# A nanobody against a YchJ-like NTF2-like domain

Our target is a YchJ-like middle NTF2-like domain-containing protein from a Gammaproteobacteria bacterium, possibly just one domain of the full protein.

Target sequence: MKKQSPCPCNSGDLYASCCEPVLNGKLPRTAEQLMRSRYTAFTQNNEAYLLLSWHRSTRPKALNLADEKKIKWVDLKVLGHDPGETSAIVEFIARYKINGKAGKIHERSRFIKEGDRWFYVDGDQY

The site combines a largely loop-like stretch from Thr58 to Glu68, a hydrophobic patch around Phe42, Leu65, Ile71 and Trp73, and a surface formed by Trp54 and the strand from Tyr120 to Gln125.

The binder is a 113-residue nanobody, numbered straight along its chain rather than by an antibody scheme.

Starting sequence: QVQLQESGGGLVQPGGSLRLSCAASGTTVRYVKMGWYRQAPGKERELVASINFVGYKLYAESVEGRFTISRDNVKNTLYLQMNSLKPEDTAMYYCRDYSYDSWGQGTQVTVSS

Predicted structure:
């Protein structure tokens, strides 16, 4: 992505000012910021970041994203954020296409903070 | 440790239906690619259906339109609904978790009059 490109996460900010620093090691300040960075990581097939930011209690061994190159992510819409000091919930819809067929993930995701780091835990899908 | 336990197989007449279940522990079925494979006597194990982490489903041509893969996040269980069964569907059916590359012990499906 170029520095003038909109962030894939649809925050309204430029990529360089939104997800790029977080993907490069800046700690997210909120669970929503983590969630947006994880969406952007999916758009980039960045499996390492997704696993690193996943809490070990629920972390899969692999996602095999290299086998899923046909997924074309379309947009992200954050529906709500229930913030907290050490736990939070973020609800979102992420839309994608595979072979021209549209799909979506509607999830109410749970996050926890350990030390200064937020982690994705799990969520309910609709 | 990942454990996958298949059930729901049995003897059924042609045209009948069965629903296979794969109860999982040590992995979470909704986060990872999961699949059903089958192996008939004297043949190699073949993919029947898979479901990836976004829920996108793929089917072998021989079962498309007759079989449906699905999952239940609450029960942490993968399903294969098999309709319009044919004698050539006779096989041992296995559940696979691609994240850990783990397999169940299998459940036998026999389609015979």
């Amino acid at each position: 992505m170029k520095k003038q490109s909109p962030c894939p996460c649809n925050s309204g900010d430029l990529y360089a000012s939104c997800c790029e620093p977080v993907l490069n090691g800046k700690l997210p300040r909120t669970a929503e910021q983590l969630m947006r960075s994880r969406y952007t990581a999916f758009t980039q097939n960045n499996e390492a970041y997704l696993l690193l930011s996943w809490h070990r209690s629920t972390r899969p061994k692999a996602l095999n994203l290299a086998d899923e190159k046909k997924i074309k992510w379309v947009d992200l819409k954050v529906l709500g954020h229930d913030p907290g000091e050490t736990s939070a919930i973020v609800e979102f819809i992420a839309r994608y296409k595979i072979n021209g067929k549209a799909g979506k993930i509607h999830e109410r995701s749970r996050f926890i903070k350990e030390g200064d780091r937020w982690f994705y835990v799990d969520g309910d899908q609709y | 440790q990942v454990q996958l336990q298949e059930s729901g197989g049995g003897l059924v007449q042609p045209g009948g239906s069965l629903r296979l279940s794969c109860a999982a522990s040590g992995t979470t079925v909704r986060y990872v690619k999961m699949g059903w494979y089958r192996q008939a006597p004297g043949k190699e194990r073949e993919l029947v259906a898979s479901i990836n982490f976004v829920g996108y489903k793929l089917y072998a041509e021989s079962v498309e339109g007759r079989f449906t893969i699905s999952r239940d996040n609450v029960k942490n269980t993968l399903y294969l609904q098999m309709n319009s069964l044919k004698p050539e569907d006779t096989a041992m059916y296995y559940c696979r978790d691609y994240s850990y590359d783990s397999w169940g012990q299998g459940t036998q499906v026999t389609v015979s009059s």

Every structure and every effect on binding here is a prediction from a computer model, not a measurement. All mutations are in the binder. Each variant is built on, and compared with, the parent sequence, meaning the highest-ranked design up to that point.

## Across the three binding loops

We begin in CDR3 with Y98L. The binder's Tyr98 only grazes the target's Asn64. This variant ranks worse, and the model cannot place it on the target with confidence. So faint a contact does not explain the loss.

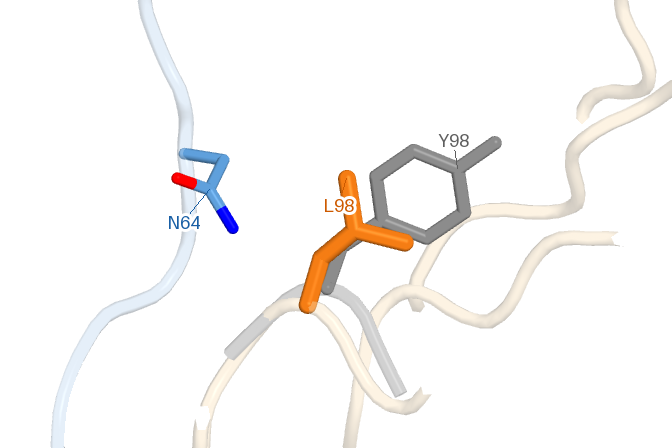
Y98L beside target Asn64, with the old side chain in gray, the new one in orange and target residues in blue, as in all the close-ups. These views use one predicted model apiece and draw its polar contacts as dashes; the text counts only contacts that most of the models share.

Y31G removes a ring from CDR1. Tyr31 rests against the target's Trp54, Tyr120 and Asp122 and hydrogen-bonds to the backbone of Gly123. The result ranks worse. Glycine merely brushes target Leu63, and the likely cost is the surface that the ring used to cover.

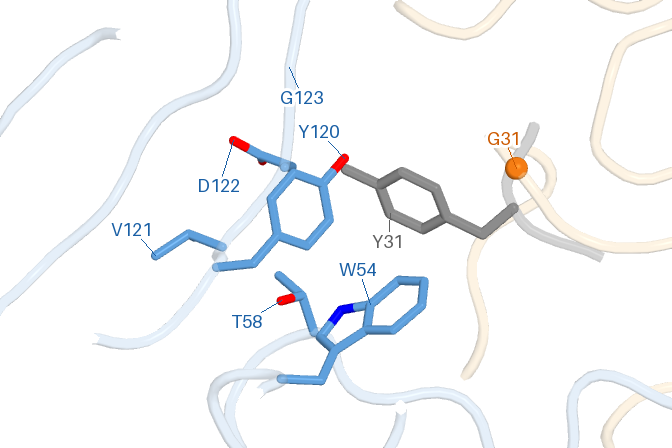
Y31G with target Trp54, Thr58 and Tyr120 through Gly123.

Back in CDR3, S99A and Y100F each remove a hydroxyl. Ser99 hydrogen-bonds to the backbone of target Lys61 and Ala62, while Tyr100 lies against Lys61. Together they rank far worse, and no reliable complex emerges. Lost hydrogen bonding is a plausible cause, but we cannot separate the two mutations.

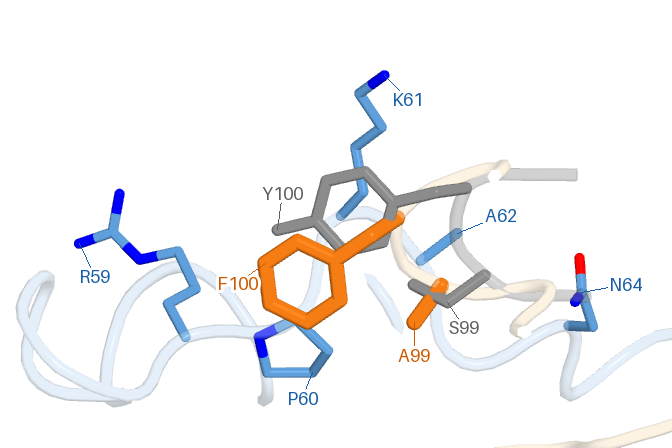
S99A and Y100F with target Arg59 through Ala62 and Asn64.

In CDR2, Phe53 nestles among the target's Phe42, Leu65, Ile71 and Trp73. F53V shrinks it, and the variant ranks far worse. Its placement is uncertain, probably because a short, beta-branched valine cannot reach into this hydrophobic pocket.

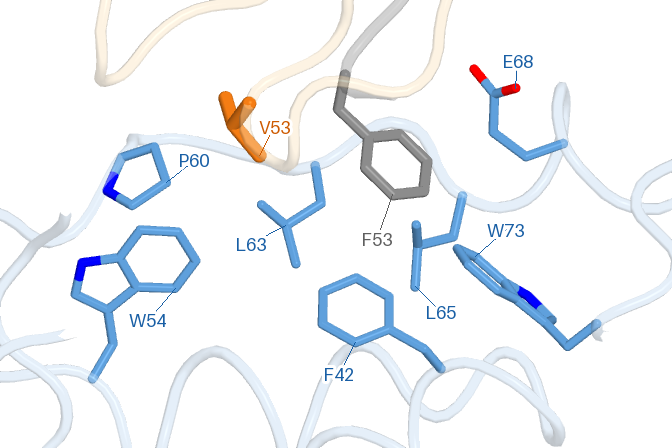
F53V among target Phe42, Trp54, Leu65, Glu68 and Trp73.

Now consider V32L with N52E. Val32, in CDR1, contacts target Pro60, and Asn52, in CDR2, touches and hydrogen-bonds to target Glu68. The pair ranks far worse, with no dependable binding arrangement. Glutamate may repel Glu68, leucine may crowd Pro60, or both.

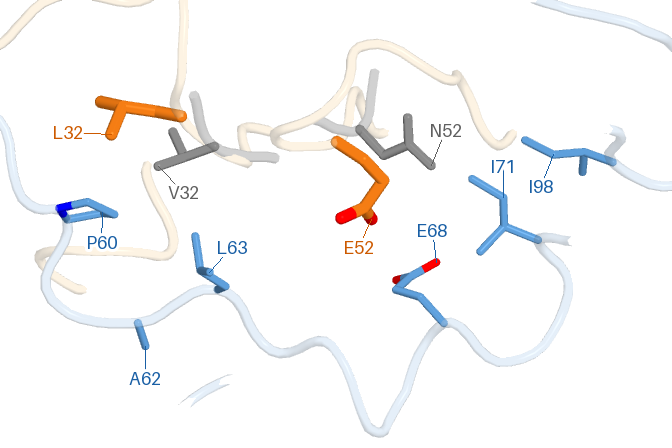
V32L and N52E near target Pro60, Leu63, Glu68 and Ile71.

F53L returns to the ring in the hydrophobic pocket, and it ranks about level with the parent sequence. Leucine keeps target Phe42 and Leu65 and adds Glu68, but gives up Ile71 and Trp73. Elsewhere, binder Tyr98 gains a backbone hydrogen bond to Asn64. Leucine seems to reach far enough where valine does not, though without an advantage, so Phe53 stays.

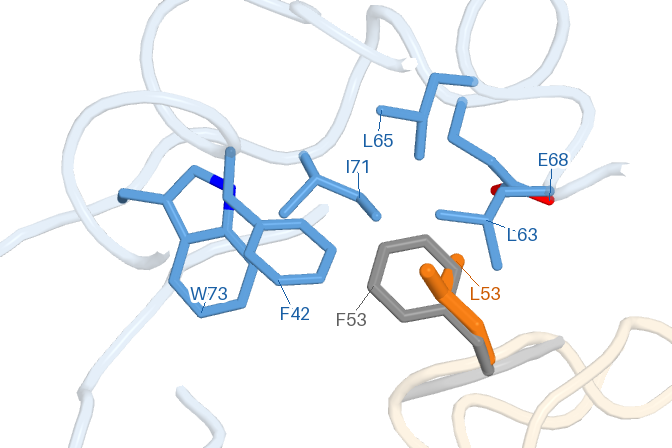
F53L among target Phe42, Leu65, Glu68, Ile71 and Trp73.

What about Ser99 alone? S99G deletes the side chain that faces the backbone of target Lys61 and Ala62. This ranks far worse, and the model finds no convincing fit. The serine hydroxyl probably fastens CDR3 to that loop, and glycine's flexibility may add to the penalty.

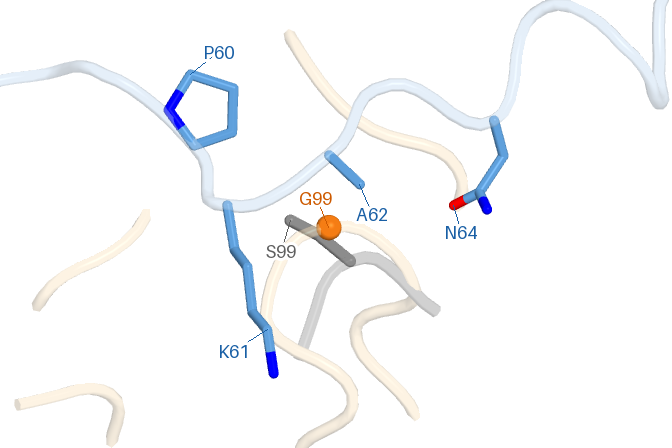
S99G beside target Pro60, Lys61, Ala62 and Asn64.

Y31L comes with K57I. Tyr31 is the ring against target Trp54, Tyr120 and Asp122, whereas Lys57, in CDR2, has no lasting contact with the target. The combination ranks worse. Leucine still meets Trp54 and Tyr120 but loses Asp122 and the hydrogen bond to Gly123, and Ile57 stays clear of the target. Reduced coverage at position 31 is a reasonable suspect, although K57I may contribute.

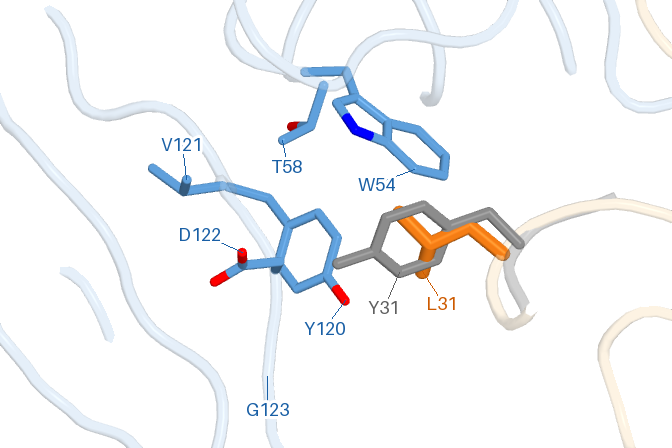
Y31L with target Trp54, Thr58 and Tyr120 through Gly123.

## CDR1 and its neighbours

T28I changes a CDR1 threonine that makes no consistent contact with the target. The variant ranks better and becomes the parent sequence. Ile28 now leans on target Thr58. Isoleucine keeps threonine's branching but is larger and nonpolar, which likely lets it bury a little more surface at the rim.

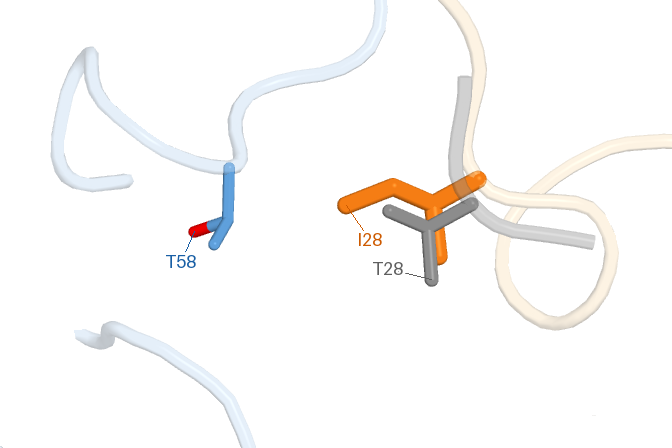
T28I beside target Thr58.

In this parent sequence, Tyr31 still lies against target Trp54, Tyr120 and Asp122, but its hydrogen bond goes to Tyr120. Y31F removes just the hydroxyl. It ranks far worse, and the predicted complex becomes unreliable. The missing hydrogen bond may matter in this setting, but it hardly explains the size of the drop, since glycine and leucine also lack the hydroxyl and cost less.

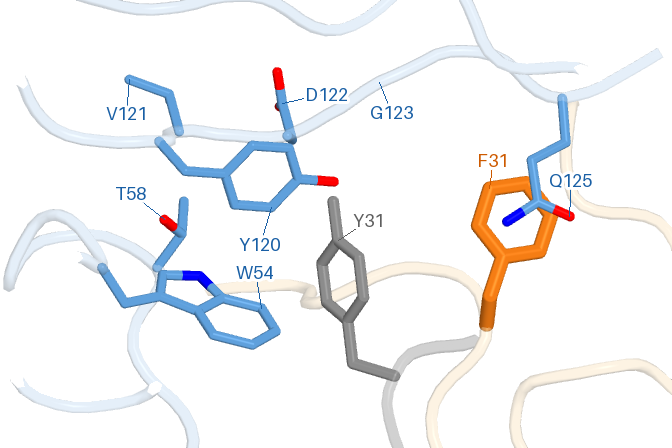
Y31F with target Trp54, Thr58, Tyr120 through Gly123 and Gln125.

S99D puts a carboxylate where serine bonds to the backbone of target Lys61 and Ala62. The design ranks far worse and has no well-defined position on the target. Aspartate is larger, charged and unable to donate a hydrogen bond from its side chain, so polarity alone appears not to be enough here.

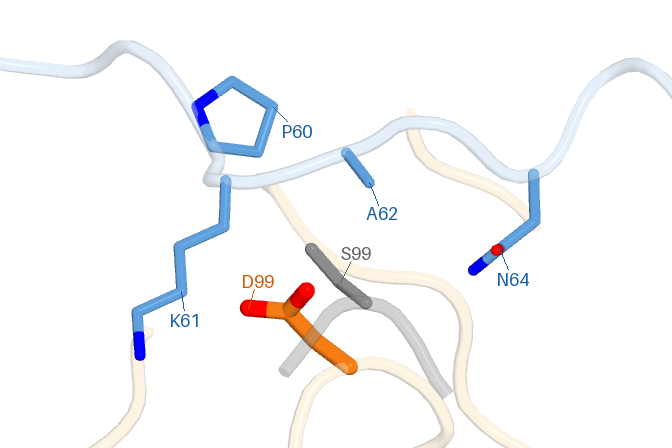
S99D beside target Pro60, Lys61, Ala62 and Asn64.

Next we have I28M with F53Y. Ile28 contacts target Thr58, and Phe53 fills its pocket, now touching Glu68 as well. This variant ranks worse. Methionine only skims Thr58 and tyrosine loses Trp73, although binder Lys33 gains a salt bridge to Glu68. A floppier side chain at the rim or a hydroxyl in a greasy pocket could each be responsible.

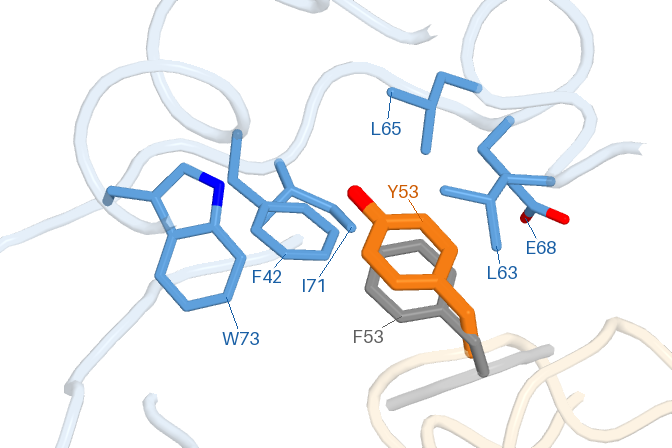
F53Y among target Phe42, Leu65, Glu68, Ile71 and Trp73.

Y31T swaps the ring against target Trp54, Tyr120 and Asp122 for a small side chain with its own hydroxyl. It ranks worse than the parent sequence. Threonine retains only Trp54, which suggests that this surface calls for a broad side chain.

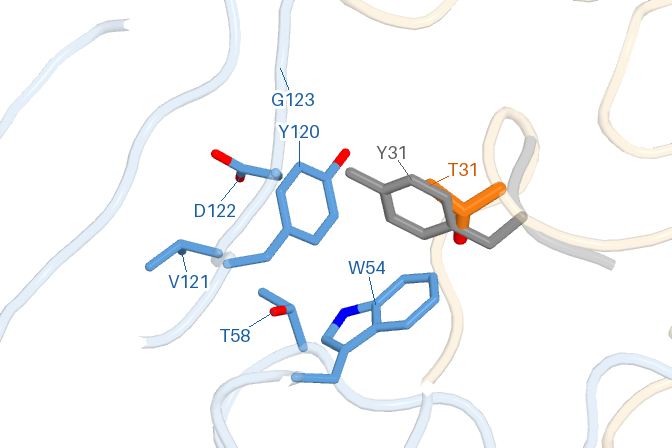
Y31T with target Trp54, Thr58 and Tyr120 through Gly123.

## Along the target's Lys61 to Glu68 stretch

K33H and Y98N alter two light contacts, CDR1's Lys33 with target Glu68 and CDR3's Tyr98 with target Asn64. The double mutant ranks far worse, leaving the model unsure how it would sit. Histidine is shorter than lysine and mostly neutral, so it may suit Glu68 poorly, but the effect could equally come from Y98N.

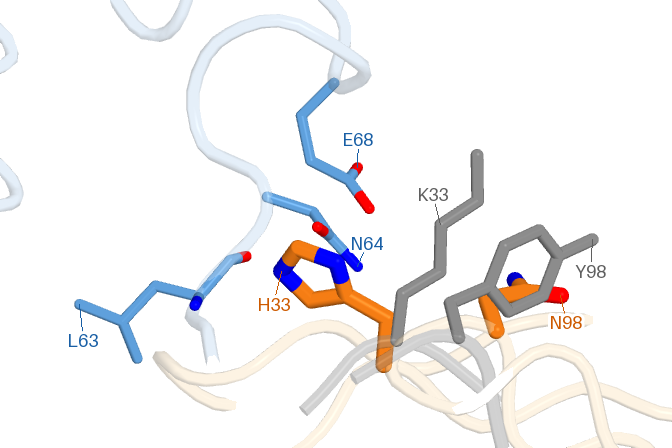
K33H and Y98N near target Leu63, Asn64 and Glu68.

F53L appears again, now with Y100N, replacing both the ring in the hydrophobic pocket and the ring against target Lys61. They rank far worse, and no trustworthy complex forms. Because F53L alone made little difference in an earlier parent sequence, suspicion falls on Y100N, though the two may interact.

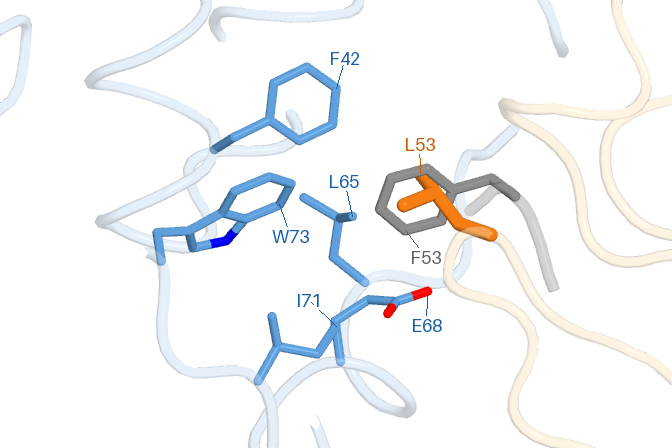
F53L among target Phe42, Leu65, Glu68, Ile71 and Trp73.

K33R keeps the positive charge at a position where lysine only glances off target Glu68. This one ranks better, and we carry it forward alongside Ile28. Arg33 forms a salt bridge with Glu68, and binder Tyr98 gains a backbone hydrogen bond to Asn64. Arginine's longer reach and broad guanidinium group probably engage the carboxylate more steadily.

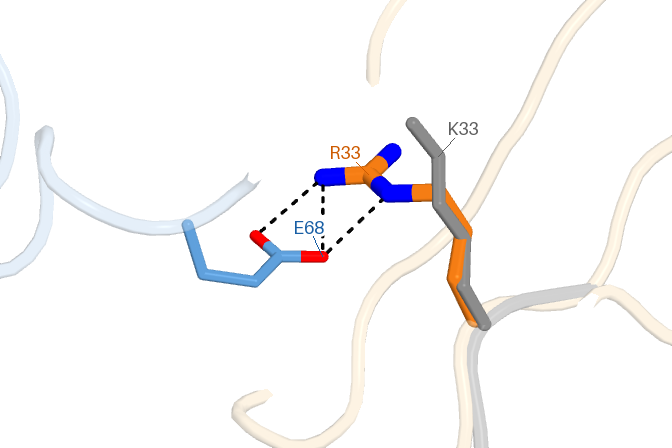
K33R beside target Glu68.

Y100E places a negative charge where tyrosine lies against target Lys61. The variant ranks far worse. Glutamate still touches Lys61 but forms no salt bridge. Meanwhile, binder Val32 loses Pro60, and Ser99 loses its hydrogen bonds to Lys61 and Ala62. The ring apparently helps hold its neighbours against this loop, a job that an opposite charge does not do.

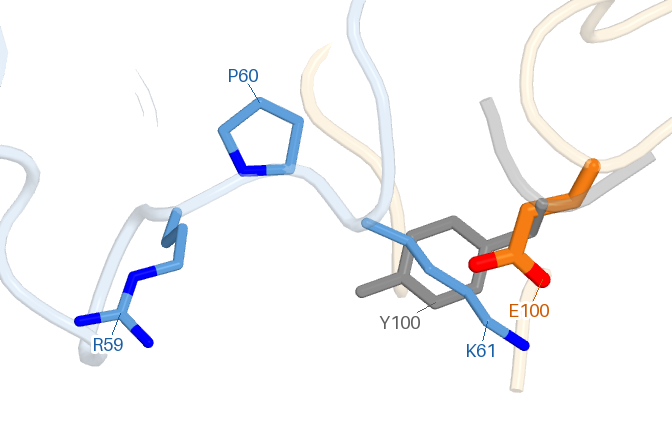
Y100E beside target Arg59, Pro60 and Lys61.

## Around CDR1 and CDR3

V29I is paired with Y31F. Val29 has no persistent target contact, while Tyr31 covers target Trp54, Tyr120 and Asp122 and hydrogen-bonds to Tyr120. The pair ranks better, and both mutations enter the parent sequence. Phe31 covers the same residues without the hydrogen bond, and Ile29 remains off the target.

Recall that Y31F alone ranked far worse, before Arg33 was present. The contacts do not explain this reversal. Ile29 may reshape the loop, or Arg33 may make the hydroxyl dispensable, so neither new mutation can take sole credit.

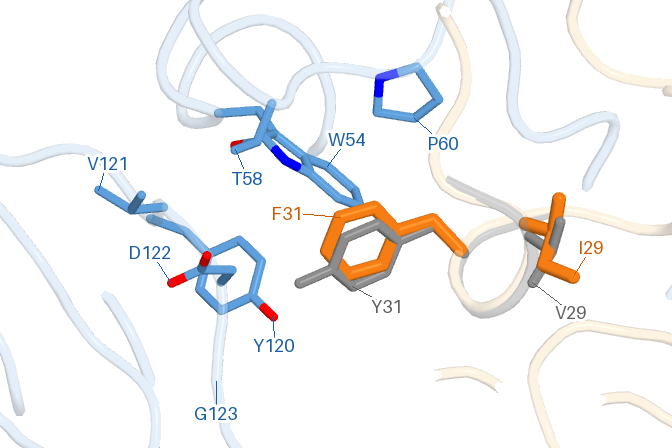
V29I and Y31F with target Trp54, Thr58, Pro60 and Tyr120 through Gly123.

Y98T changes a residue that now meets target Asn64 through a backbone hydrogen bond. The ranking is essentially unchanged, so Tyr98 stays. Threonine preserves the bond, as we might expect of a main-chain contact. Given the earlier result with leucine, however, we cannot assume that any side chain will do.

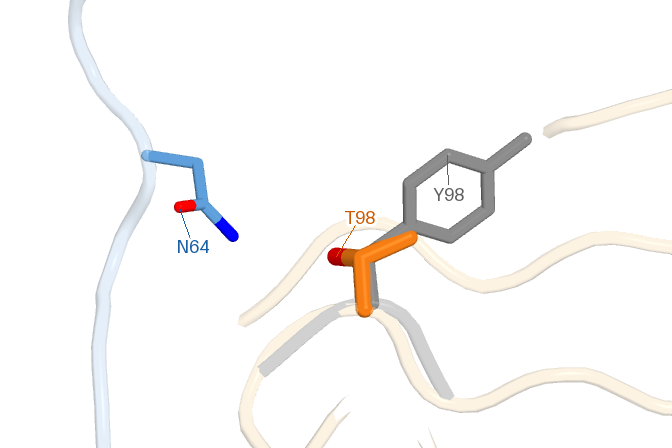
Y98T beside target Asn64.

## The interface as a whole

The best design overall carries T28I, V29I, Y31F and K33R, all in CDR1. It ranks far better than the starting nanobody, and its interface is predicted with confidence.

Final sequence: QVQLQESGGGLVQPGGSLRLSCAASGTIIRFVRMGWYRQAPGKERELVASINFVGYKLYAESVEGRFTISRDNVKNTLYLQMNSLKPEDTAMYYCRDYSYDSWGQGTQVTVSS

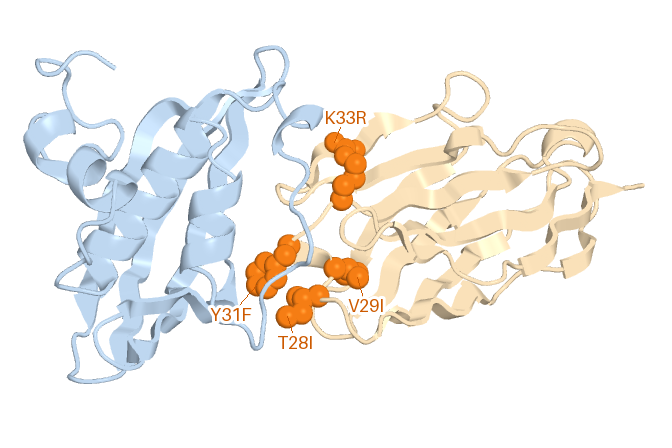
The final complex, with the target in pale blue, the binder in pale orange and the side chains that differ from the start as orange spheres.

So what does this target want? The predictions favor a sizeable hydrophobic side chain at binder position 53, in the pocket of target Phe42, Leu65, Ile71 and Trp73. Phenylalanine fits, leucine can substitute, and valine appears too short. At position 31 they favor an aromatic ring across Trp54, Tyr120 and Asp122, with the choice of tyrosine or phenylalanine depending on the surrounding sequence. Along the target's loop they favor Ser99 for the backbone of Lys61 and Ala62, with Tyr100 against Lys61. They also favor arginine at 33 opposite Glu68, and isoleucine at 28 against Thr58.

Other modelled contacts are never tested individually. Binder Arg30 forms a salt bridge with Glu107 and hydrogen-bonds to Tyr120 and Gly123. Val32 meets Pro60, Asn52 bonds to Glu68, Val54 sits among Ile71, Trp73, Tyr96 and Ile105, and Tyr56 reaches Ile98 and Asn99.

The predictions argue against small side chains at 31 or 53, against replacing Ser99, and against trading the ring at 100 for an acid simply because a lysine is nearby.